Designing an antibody Fv against Bacillus copper chaperone CopZ

Target: MNRTTMTVPEMTCDHCEESIKNALLSLDGVAGVSIALQGKTVEVDYNPEQTSESLIKEAIENEGYGIA

Starting Fv, numbered sequentially along each chain: VH: QVQLQESGPGLVAPSQSLSITCTVSGFSLTDRSVNWVRQPPGKGLEWLGMIYTSGRTNYNSALKSRLSISKDNSKSQVFLKMNSLHTDDTARYYCARAEAPSKIYWGQGTTVTVSS VL: DIVLTQSPASLSASVGETVTITCRASGNINKRLAWYQQKQGKSPQLLVYYASYLADGVPSRFSGSGSGTQYSLKINSLQPDDFGSYYCQHNFLAPLTFGGGTKLEIK

Modelled complex:
């Protein structure tokens, strides 16, 4: 399992955390998602044989969020 | 404030190539992806593709053999190129950027007419 | 690719009526669906995101619903400003396709 952390500045609404978690957990190879709202960070545990950091970032960007 | 502005050729002959530039301000292309959308006269919206912060792209499957999206982060410009134009490619072309799922910034769009 | 089938393609209604527009996806999009309104000659304006949340400034007479492959936009008590074109778009997996649109005209 690999881990990546990224900053998503526009996580400013009540449902944004749940939306991002649900989007990422629906990807093959994502095992866990942790969000720290005060830092606007998303931490993802994933299987590098099934997905990648770039695909995870693209999923967040497809949702309409930026990545700092 | 966030702005996007499209600049294109206006009139292009069939079989030629289309190049449109989206100039952005108020945000960095290293932080935000940009989408391209077109709308033929009297018809619906068609997603053309997008360029991610990394520079990777995804395209409309029907158009991807003719379509290329690129960017220059330092110039705050995103480029759309389409080869082998048909009259059916006549449309208003938009670039757009999300701030979040709840808020989308659109350019004004630029009209491209493909005619001999 | 996920294809969105929007219906009806056109609709005539009177001020004060309630209308529903539907959007069917060819595969599960997990509520990653937006609705846009477009007035003639203008850029599209976001109404609904994530299937059911209203964008800022959108009147509560608009509501979105659905899950999986079936989604709808409901407009209660139509106002004159509501006439125009409506599009759904998914943002689940690229390509981020649009529906074919619904033109809402005054009867």
């Amino acid at each position: 399992m690999n881990r990546t952390t990224m900053t998503v500045p526009e996580m400013t609404c009540d449902h944004c955390e749940e939306s991002i978690k649900n989007a990422l957990l629906s990807l093959d190879g994502v095992a866990g998602v942790s969000i720290a709202l005060q830092g606007k960070t998303v931490e993802v545990d994933y299987n590098p044989e099934q997905t990648s950091e770039s695909l995870i970032k693209e999923a967040i960007e497809n949702e309409g969020y930026g990545i700092a | 404030q966030v702005q996007l502005q499209e600049s294109g050729p206006g009139l292009v002959a069939p079989s030629q190539s289309l190049s449109i530039t989206c100039t952005v301000s108020g945000f960095s292309l290293t932080d935000r992806s940009v989408n391209w959308v077109r709308q033929p006269p009297g018809k619906g919206l068609e997603w053309l593709g997008m360029i991610y912060t990394s520079g990777r792209t995804n395209y409309n499957s029907a158009l991807k053999s003719r379509l290329s999206i690129s960017k220059d982060n330092s110039k705050s410009q995103v480029f759309l190129k389409m080869n082998s134009l048909h009259t059916d490619d006549t449309a208003r072309y938009y670039c757009a950027r999300a701030e979040a799922p709840s808020k989308i910034y659109w350019g004004q769009g630029t009209t491209v007419t493909v005619s001999s | 690719d996920i294809v969105l089938t929007q219906s009806p393609a056109s609709l005539s209604a009177s001020v004060g009526e309630t209308v529903t527009i539907t959007c069917r996806a060819s595969g599960n999009i997990n509520k990653r669906l937006a609705w846009y309104q477009q007035k003639q000659g203008k850029s599209p304006q976001l109404l609904v995101y994530y299937a059911s949340y209203l964008a800022d400034g959108v009147p509560s007479r608009f509501s979105g619903s659905g899950s999986g492959t079936q989604y709808s936009l409901k407009i209660n008590s139509l106002q004159p400003d509501d006439f125009g074109s409506y599009y759904c778009q998914h943002n689940f997996l690229a390509p981020l396709t649009f529906g074919g649109g619904t033109k809402l005209e005054i009867k």

All structures and effects described here are model predictions, untested by experiment.

Step 1. Q: The baseline, meaning the best design so far, is initially the starting Fv. VH A98 in CDR-H3 packs against target G64. What does A98S do?

A: Computed binding is about level, so the baseline stays. Serine keeps the contact, while VH P101 loses target E63. The added hydroxyl finds no evident partner.

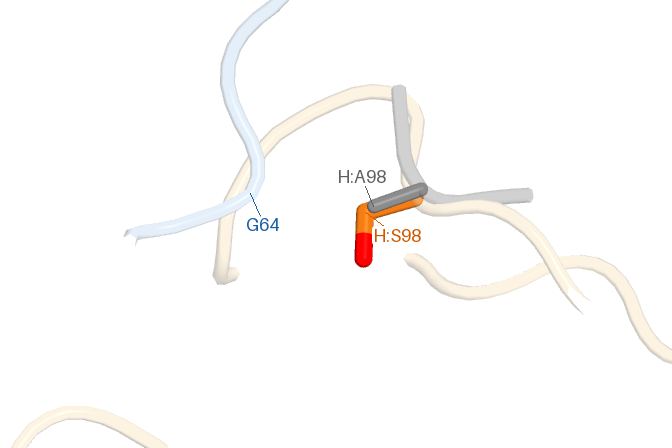
VH A98S beside target G64, with the old side chain gray, the new one orange and target residues blue. Only one of the repeated predictions is pictured each time, with dashes for its possible hydrogen bonds; the text goes by what most predictions agree on, which may be fewer bonds.

Step 2. Q: VH E99 in CDR-H3 rests against target E10. In CDR-L3, VL F92 grazes target S26 and N62, and VL L96 packs on N62. What follows from VH E99D with VL F92L and L96F?

A: Computed binding goes up, and all three enter the baseline. D99 still lies near the like-charged E10, L92 grazes N62, and F96 packs on it. VL N30 and R32 gain hydrogen bonds to target N22, while VH A100 loses its backbone bond to target G64. The fit may improve, but no single substitution can be credited.

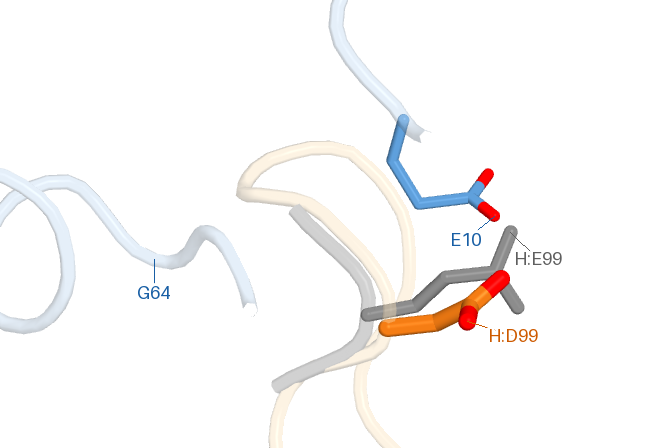
VH E99D with target E10 and G64.

Step 3. Q: In CDR-H2, VH Y52 lies across target E58, E61 and N62, hydrogen-bonding to N62, and VH T53 bonds to E61. VL Y53 in CDR-L2 packs on target H15. How do VH Y52L, VH T53R and VL Y53D fare together?

A: Computed binding goes down sharply, and no reliable complex emerges. Disrupting neighboring CDR-H2 contacts is a plausible cause, though the effects cannot be separated.

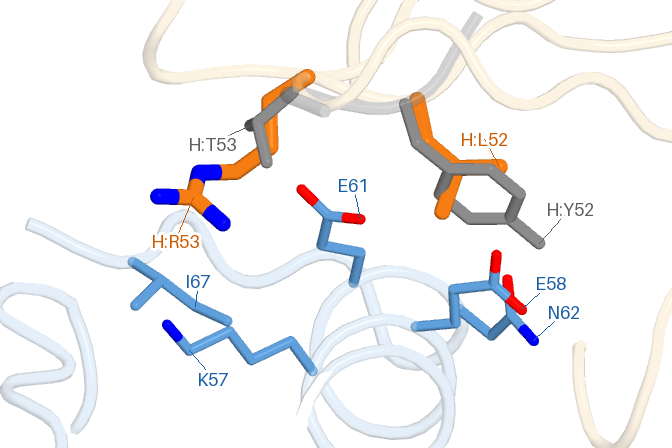
VH Y52L and T53R with target K57, E58, E61, N62 and I67.

Step 4. Q: VH P101 in CDR-H3 packs against target G64 and Y65. What happens with P101S?

A: There is a large drop in computed binding, and placement becomes uncertain. Proline probably both restrains the loop and supplies a nonpolar surface, which serine does poorly.

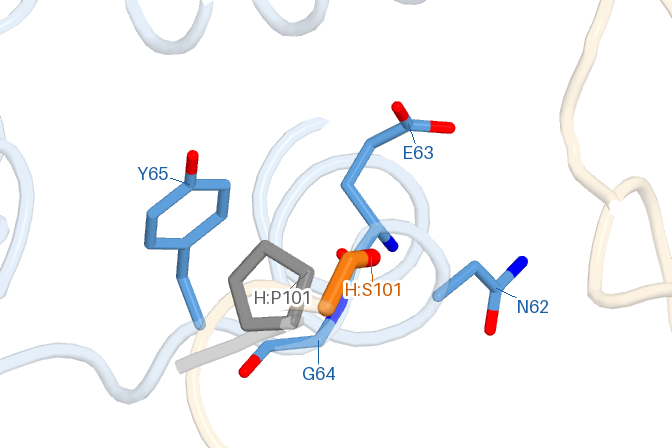
VH P101S overlaid on the baseline pose, with target N62, E63, G64 and Y65.

Step 5. Q: VL N30 in CDR-L1 hydrogen-bonds to target N22. What is the effect of N30H?

A: Computed binding goes far down, leaving no trustworthy pose. The bulkier ring may not fit where the small amide does.

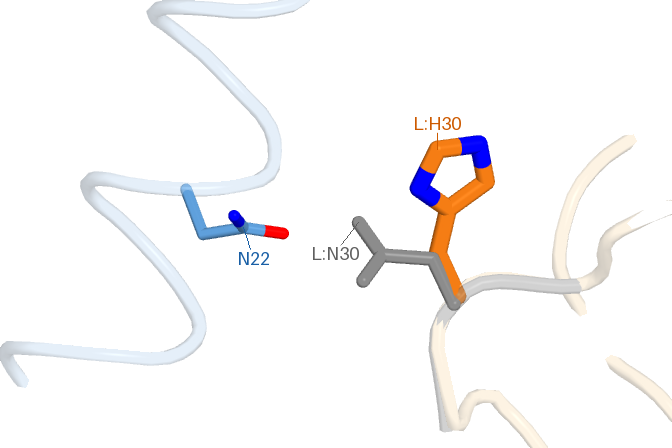
VL N30H overlaid on the baseline pose, with target N22.

Step 6. Q: VH D31 in CDR-H1 makes a backbone-to-backbone hydrogen bond with target I67. How does D31S compare?

A: Computed binding goes down steeply. The Fv shifts, S31 only brushes target E10 and Y65, and VL N30 loses its bond to N22. Serine has the same backbone groups, so the old contact does not readily explain this.

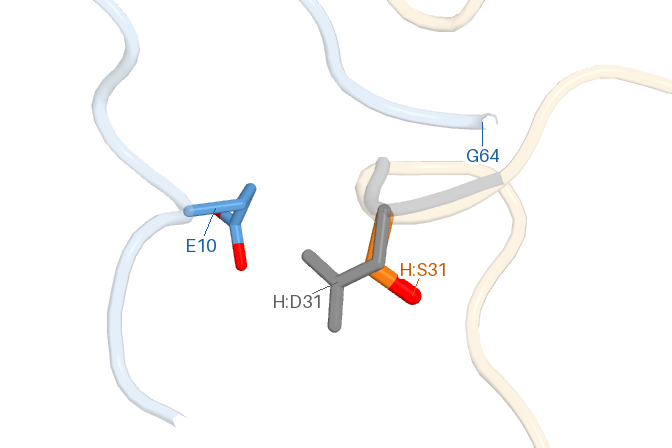
VH D31S with target E10 and G64, the baseline overlaid on the variant's pose.

Step 7. Q: VH Y52 covers target E58, E61 and N62 and bonds to N62. What does Y52K do?

A: It sends computed binding far down, with no dependable pose. Although lysine complements the glutamates' charge, this site appears to need tyrosine's flat ring and hydroxyl.

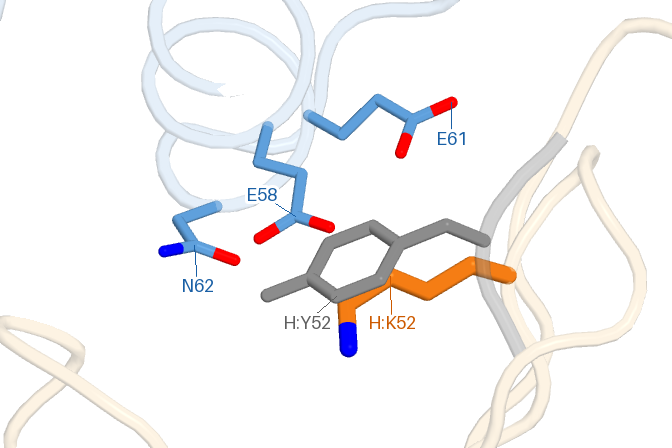
VH Y52K with target E58, E61 and N62.

Step 8. Q: VH T30 in CDR-H1 grazes target I67, VL N30 bonds to target N22, and VL Y53 packs on target H15. What comes of VH T30M with VL N30H and Y53Q?

A: Computed binding goes down heavily, and the Fv cannot be placed with confidence. N30H did this alone, so little is learned about its companions.

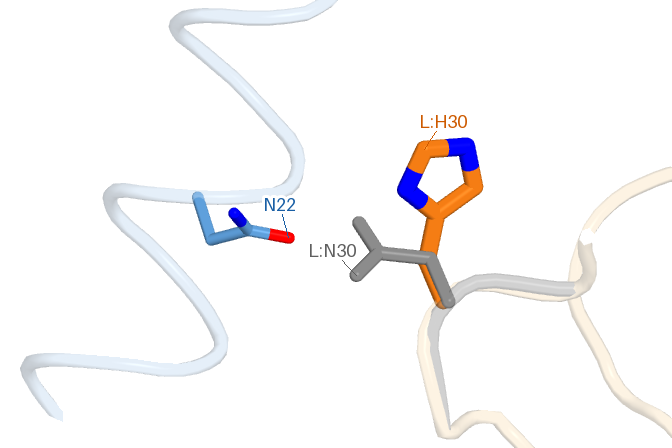
VL N30H overlaid on the baseline pose, near target N22.

Step 9. Q: VH Y52 packs along target E58, E61 and N62, with a hydrogen bond to N62. What about Y52F?

A: Computed binding goes down, though less than with lysine. The ring keeps its packing but loses the bond. VH K103 replaces VH R32 in pairing with target E10, and the VL bonds to N22 disappear. Both ring and hydroxyl seem to contribute.

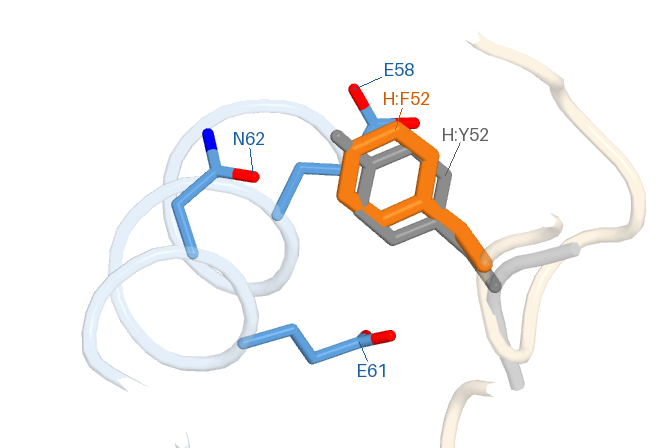
VH Y52F with target E58, E61 and N62.

Step 10. Q: In CDR-H3, VH A100 touches target E10, and VH P101 packs on G64 and Y65. What do A100K and P101S do together?

A: Computed binding barely moves, and the baseline is kept. K100 packs on E10 and Y65 and restores the backbone bond to G64, while S101 makes only glancing contacts. Since P101S alone was very costly, lysine appears to compensate.

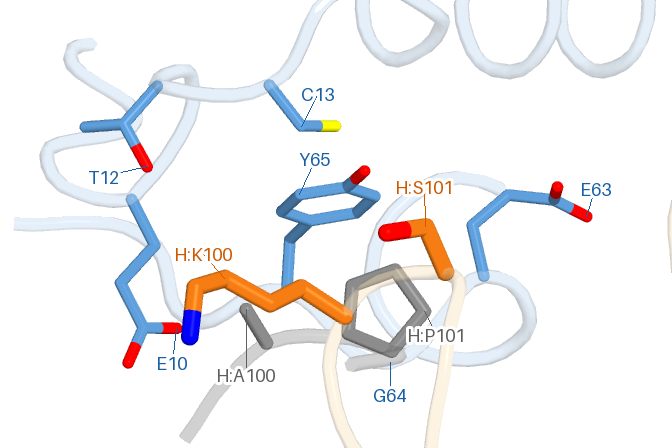
VH A100K and P101S with target E10, T12, C13, E63, G64 and Y65.

Step 11. Q: VH T53 packs on and hydrogen-bonds to target E61, and VL N30 bonds to target N22. How does VH T53E with VL N30H fare?

A: A large fall in computed binding accompanies a different pose. VH E53 grazes target Y65 and G66, while VL H30 moves to target L27, D28, Q50 and L55. Repulsion from E61 may contribute, but N30H is already damaging alone.

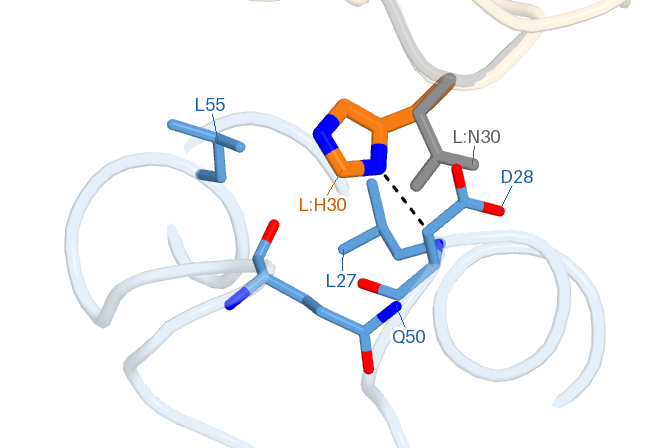
VL N30H with target L27, D28, Q50 and L55, the baseline overlaid on the variant's pose.

Step 12. Q: VH S33 in CDR-H1 skims target E61, VL Y50 in CDR-L2 packs on target S19, and VL N91 in CDR-L3 bonds to the backbone of target N62. What follows from VH S33G with VL Y50F and N91L?

A: Computed binding goes down. G33 still skims E61, F50 packs on target E18 and N22, and L91 has no stable contact. Leucine cannot replace the amide's hydrogen bond, which may explain part of the loss.

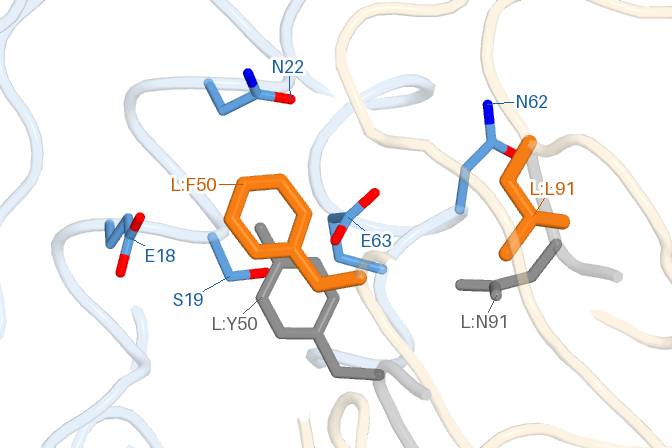
VL Y50F and N91L with target E18, S19, N22, N62 and E63.

Step 13. Q: With VH S33 grazing target E61 and VL N91 bonded to the N62 backbone, what do VH S33R and VL N91L do?

A: Computed binding goes down sharply. R33 packs on and bonds to E61 and N62, but L91 hardly reaches N62, and the VL bonds to N22 vanish. New local bonds apparently fail to offset losses elsewhere.

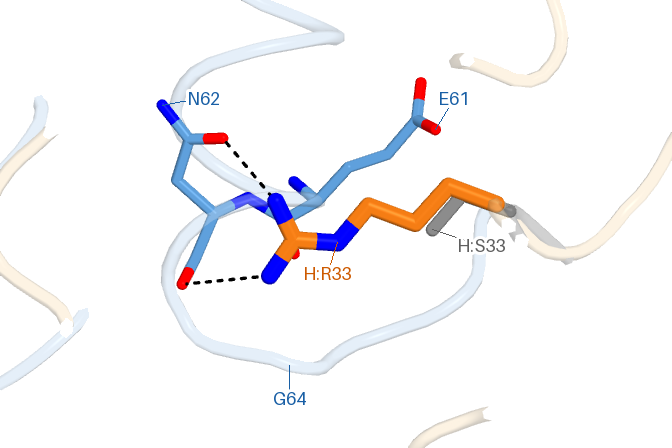
VH S33R with target E61, N62 and G64.

Step 14. Q: VH S33 lightly touches target E61, and VH A100 packs on target E10. How do S33N and A100R compare?

A: Computed binding ends up far lower. N33 bonds to the E61 backbone, and R100 to target E63, G64 and Y65, but the pose shifts and VH T53 loses its backbone bond to E61. Either larger side chain might displace the Fv.

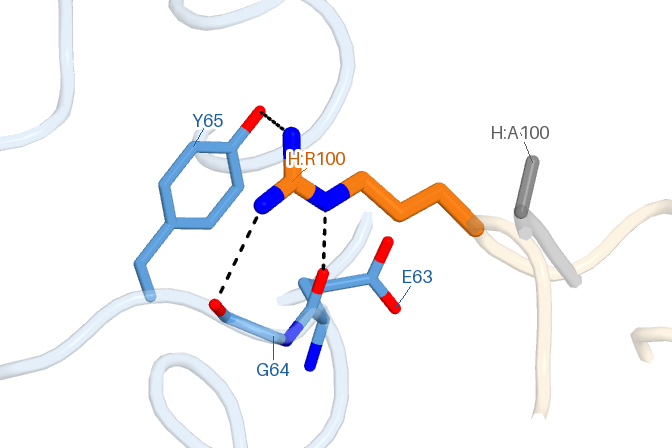
VH A100R with target E63, G64 and Y65, the baseline overlaid on the variant's pose.

Step 15. Q: VH T53 hydrogen-bonds to target E61, and VL Y53 packs on target H15. What happens with VH T53V and VL Y53N?

A: Computed binding goes down a long way. In a shifted pose, V53 only brushes target G64 and N53 has no lasting contact. Valine has threonine's shape without its hydroxyl, suggesting that group matters, though the VL substitution may share the blame.

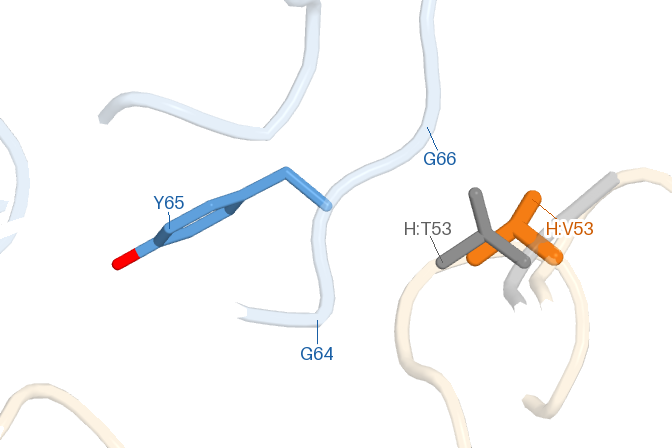
VH T53V with target G64, Y65 and G66, the baseline overlaid on the variant's pose.

Step 16. Q: VH D99 sits against target E10, and framework residue VL Y49 packs on and bonds to target H15. What do VH D99E and VL Y49S do?

A: Computed binding goes down steeply, with no convincing pose. Serine probably cannot reach H15, and the longer acid may add repulsion from E10. Neither effect is isolated.

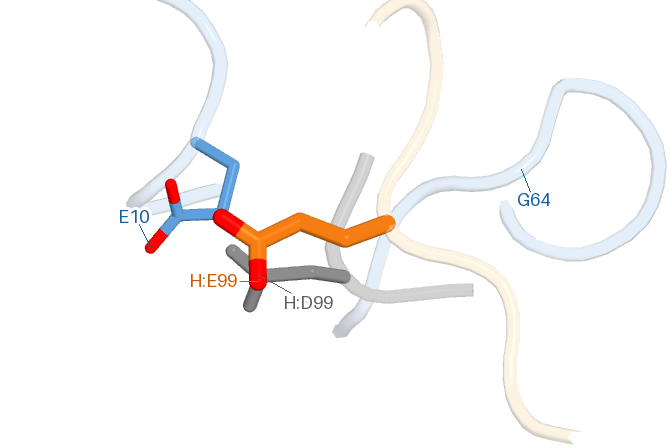
VH D99E overlaid on the baseline pose, with target E10 and G64.

Step 17. Q: VH A100 packs on target E10. What does A100K do alone?

A: Computed binding goes up, and K100 joins the baseline. It packs on E10 and Y65, hydrogen-bonds to target T12 and makes the backbone bond to G64. Its reach and positive charge plausibly suit this acidic neighborhood, though no salt bridge appears. Comparison with step 10 shows that P101 remains preferable to serine.

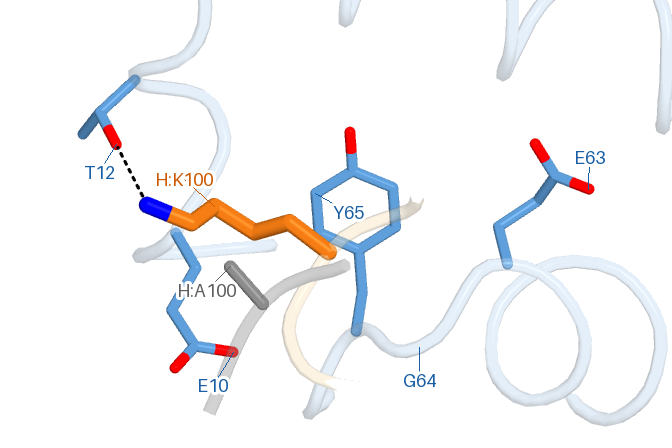
VH A100K with target E10, T12, E63, G64 and Y65.

Step 18. Q: VL R32 in CDR-L1 packs on target N22 and A23, bonds to N22 and forms a salt bridge with E63. VL Y53 packs on target H15 and E18 and bonds to E18. What follows from R32L with Y53D?

A: Computed binding goes up, and both are kept. L32 gives up the salt bridge and packs on target S19, N22 and A23, while D53 packs on and bonds to H15. VL K31 gains a salt bridge with E18. Leucine may suit this helix face and aspartate the histidine, but the gain belongs to the pair.

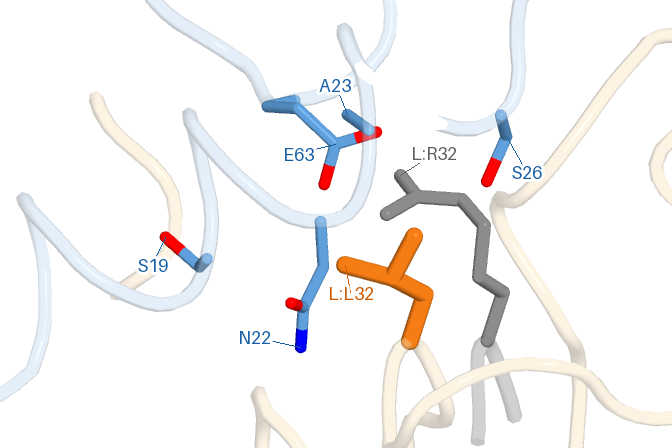
VL R32L with target S19, N22, A23, S26 and E63.

The best design carries VH E99D and A100K with VL R32L, Y53D, F92L and L96F. Its predicted binding is far above the start's, and its interface is modelled with confidence.

Final Fv: VH: QVQLQESGPGLVAPSQSLSITCTVSGFSLTDRSVNWVRQPPGKGLEWLGMIYTSGRTNYNSALKSRLSISKDNSKSQVFLKMNSLHTDDTARYYCARADKPSKIYWGQGTTVTVSS VL: DIVLTQSPASLSASVGETVTITCRASGNINKLLAWYQQKQGKSPQLLVYYASDLADGVPSRFSGSGSGTQYSLKINSLQPDDFGSYYCQHNLLAPFTFGGGTKLEIK

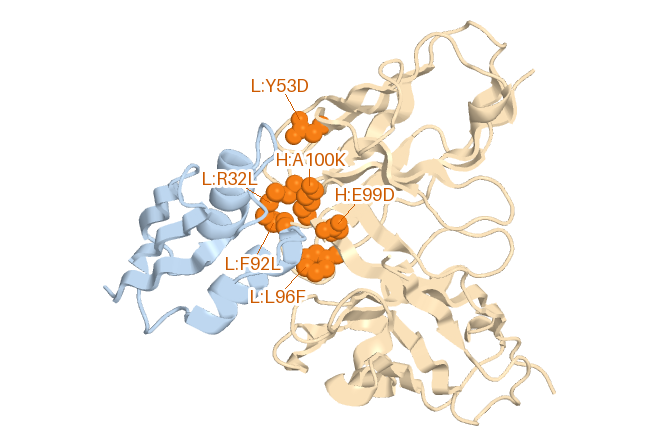
The final complex, with the target pale blue, the binder pale orange and side chains that differ from the start as orange spheres.

Along the target helix bearing E58, E61 and N62, the predictions favor tyrosine at VH 52 for its ring and hydroxyl. The best design also keeps VH T53 bonded to E61, VH R56 paired with E58, and VL N91 bonded to E63. Around target E10, G64 and Y65, they favor lysine at VH 100 and proline at VH 101, with VH R32 supplying a salt bridge to E10.

On the target surface from H15 to S26, they favor a small amide at VL 30 and the pairing of VL L32 with D53, supported by VL K31 and Y50. Aspartate at VH 99, leucine at VL 92 and phenylalanine at VL 96 are favored only as a group.

The predictions argue against lysine or phenylalanine at VH 52, serine at VH 31 or 101, and histidine at VL 30. Replacing VH S33, VH T53 or VL N91 also fares poorly, though only in combinations. Extra hydrogen bonds seem of little use when the Fv shifts or loses its other contacts to make them.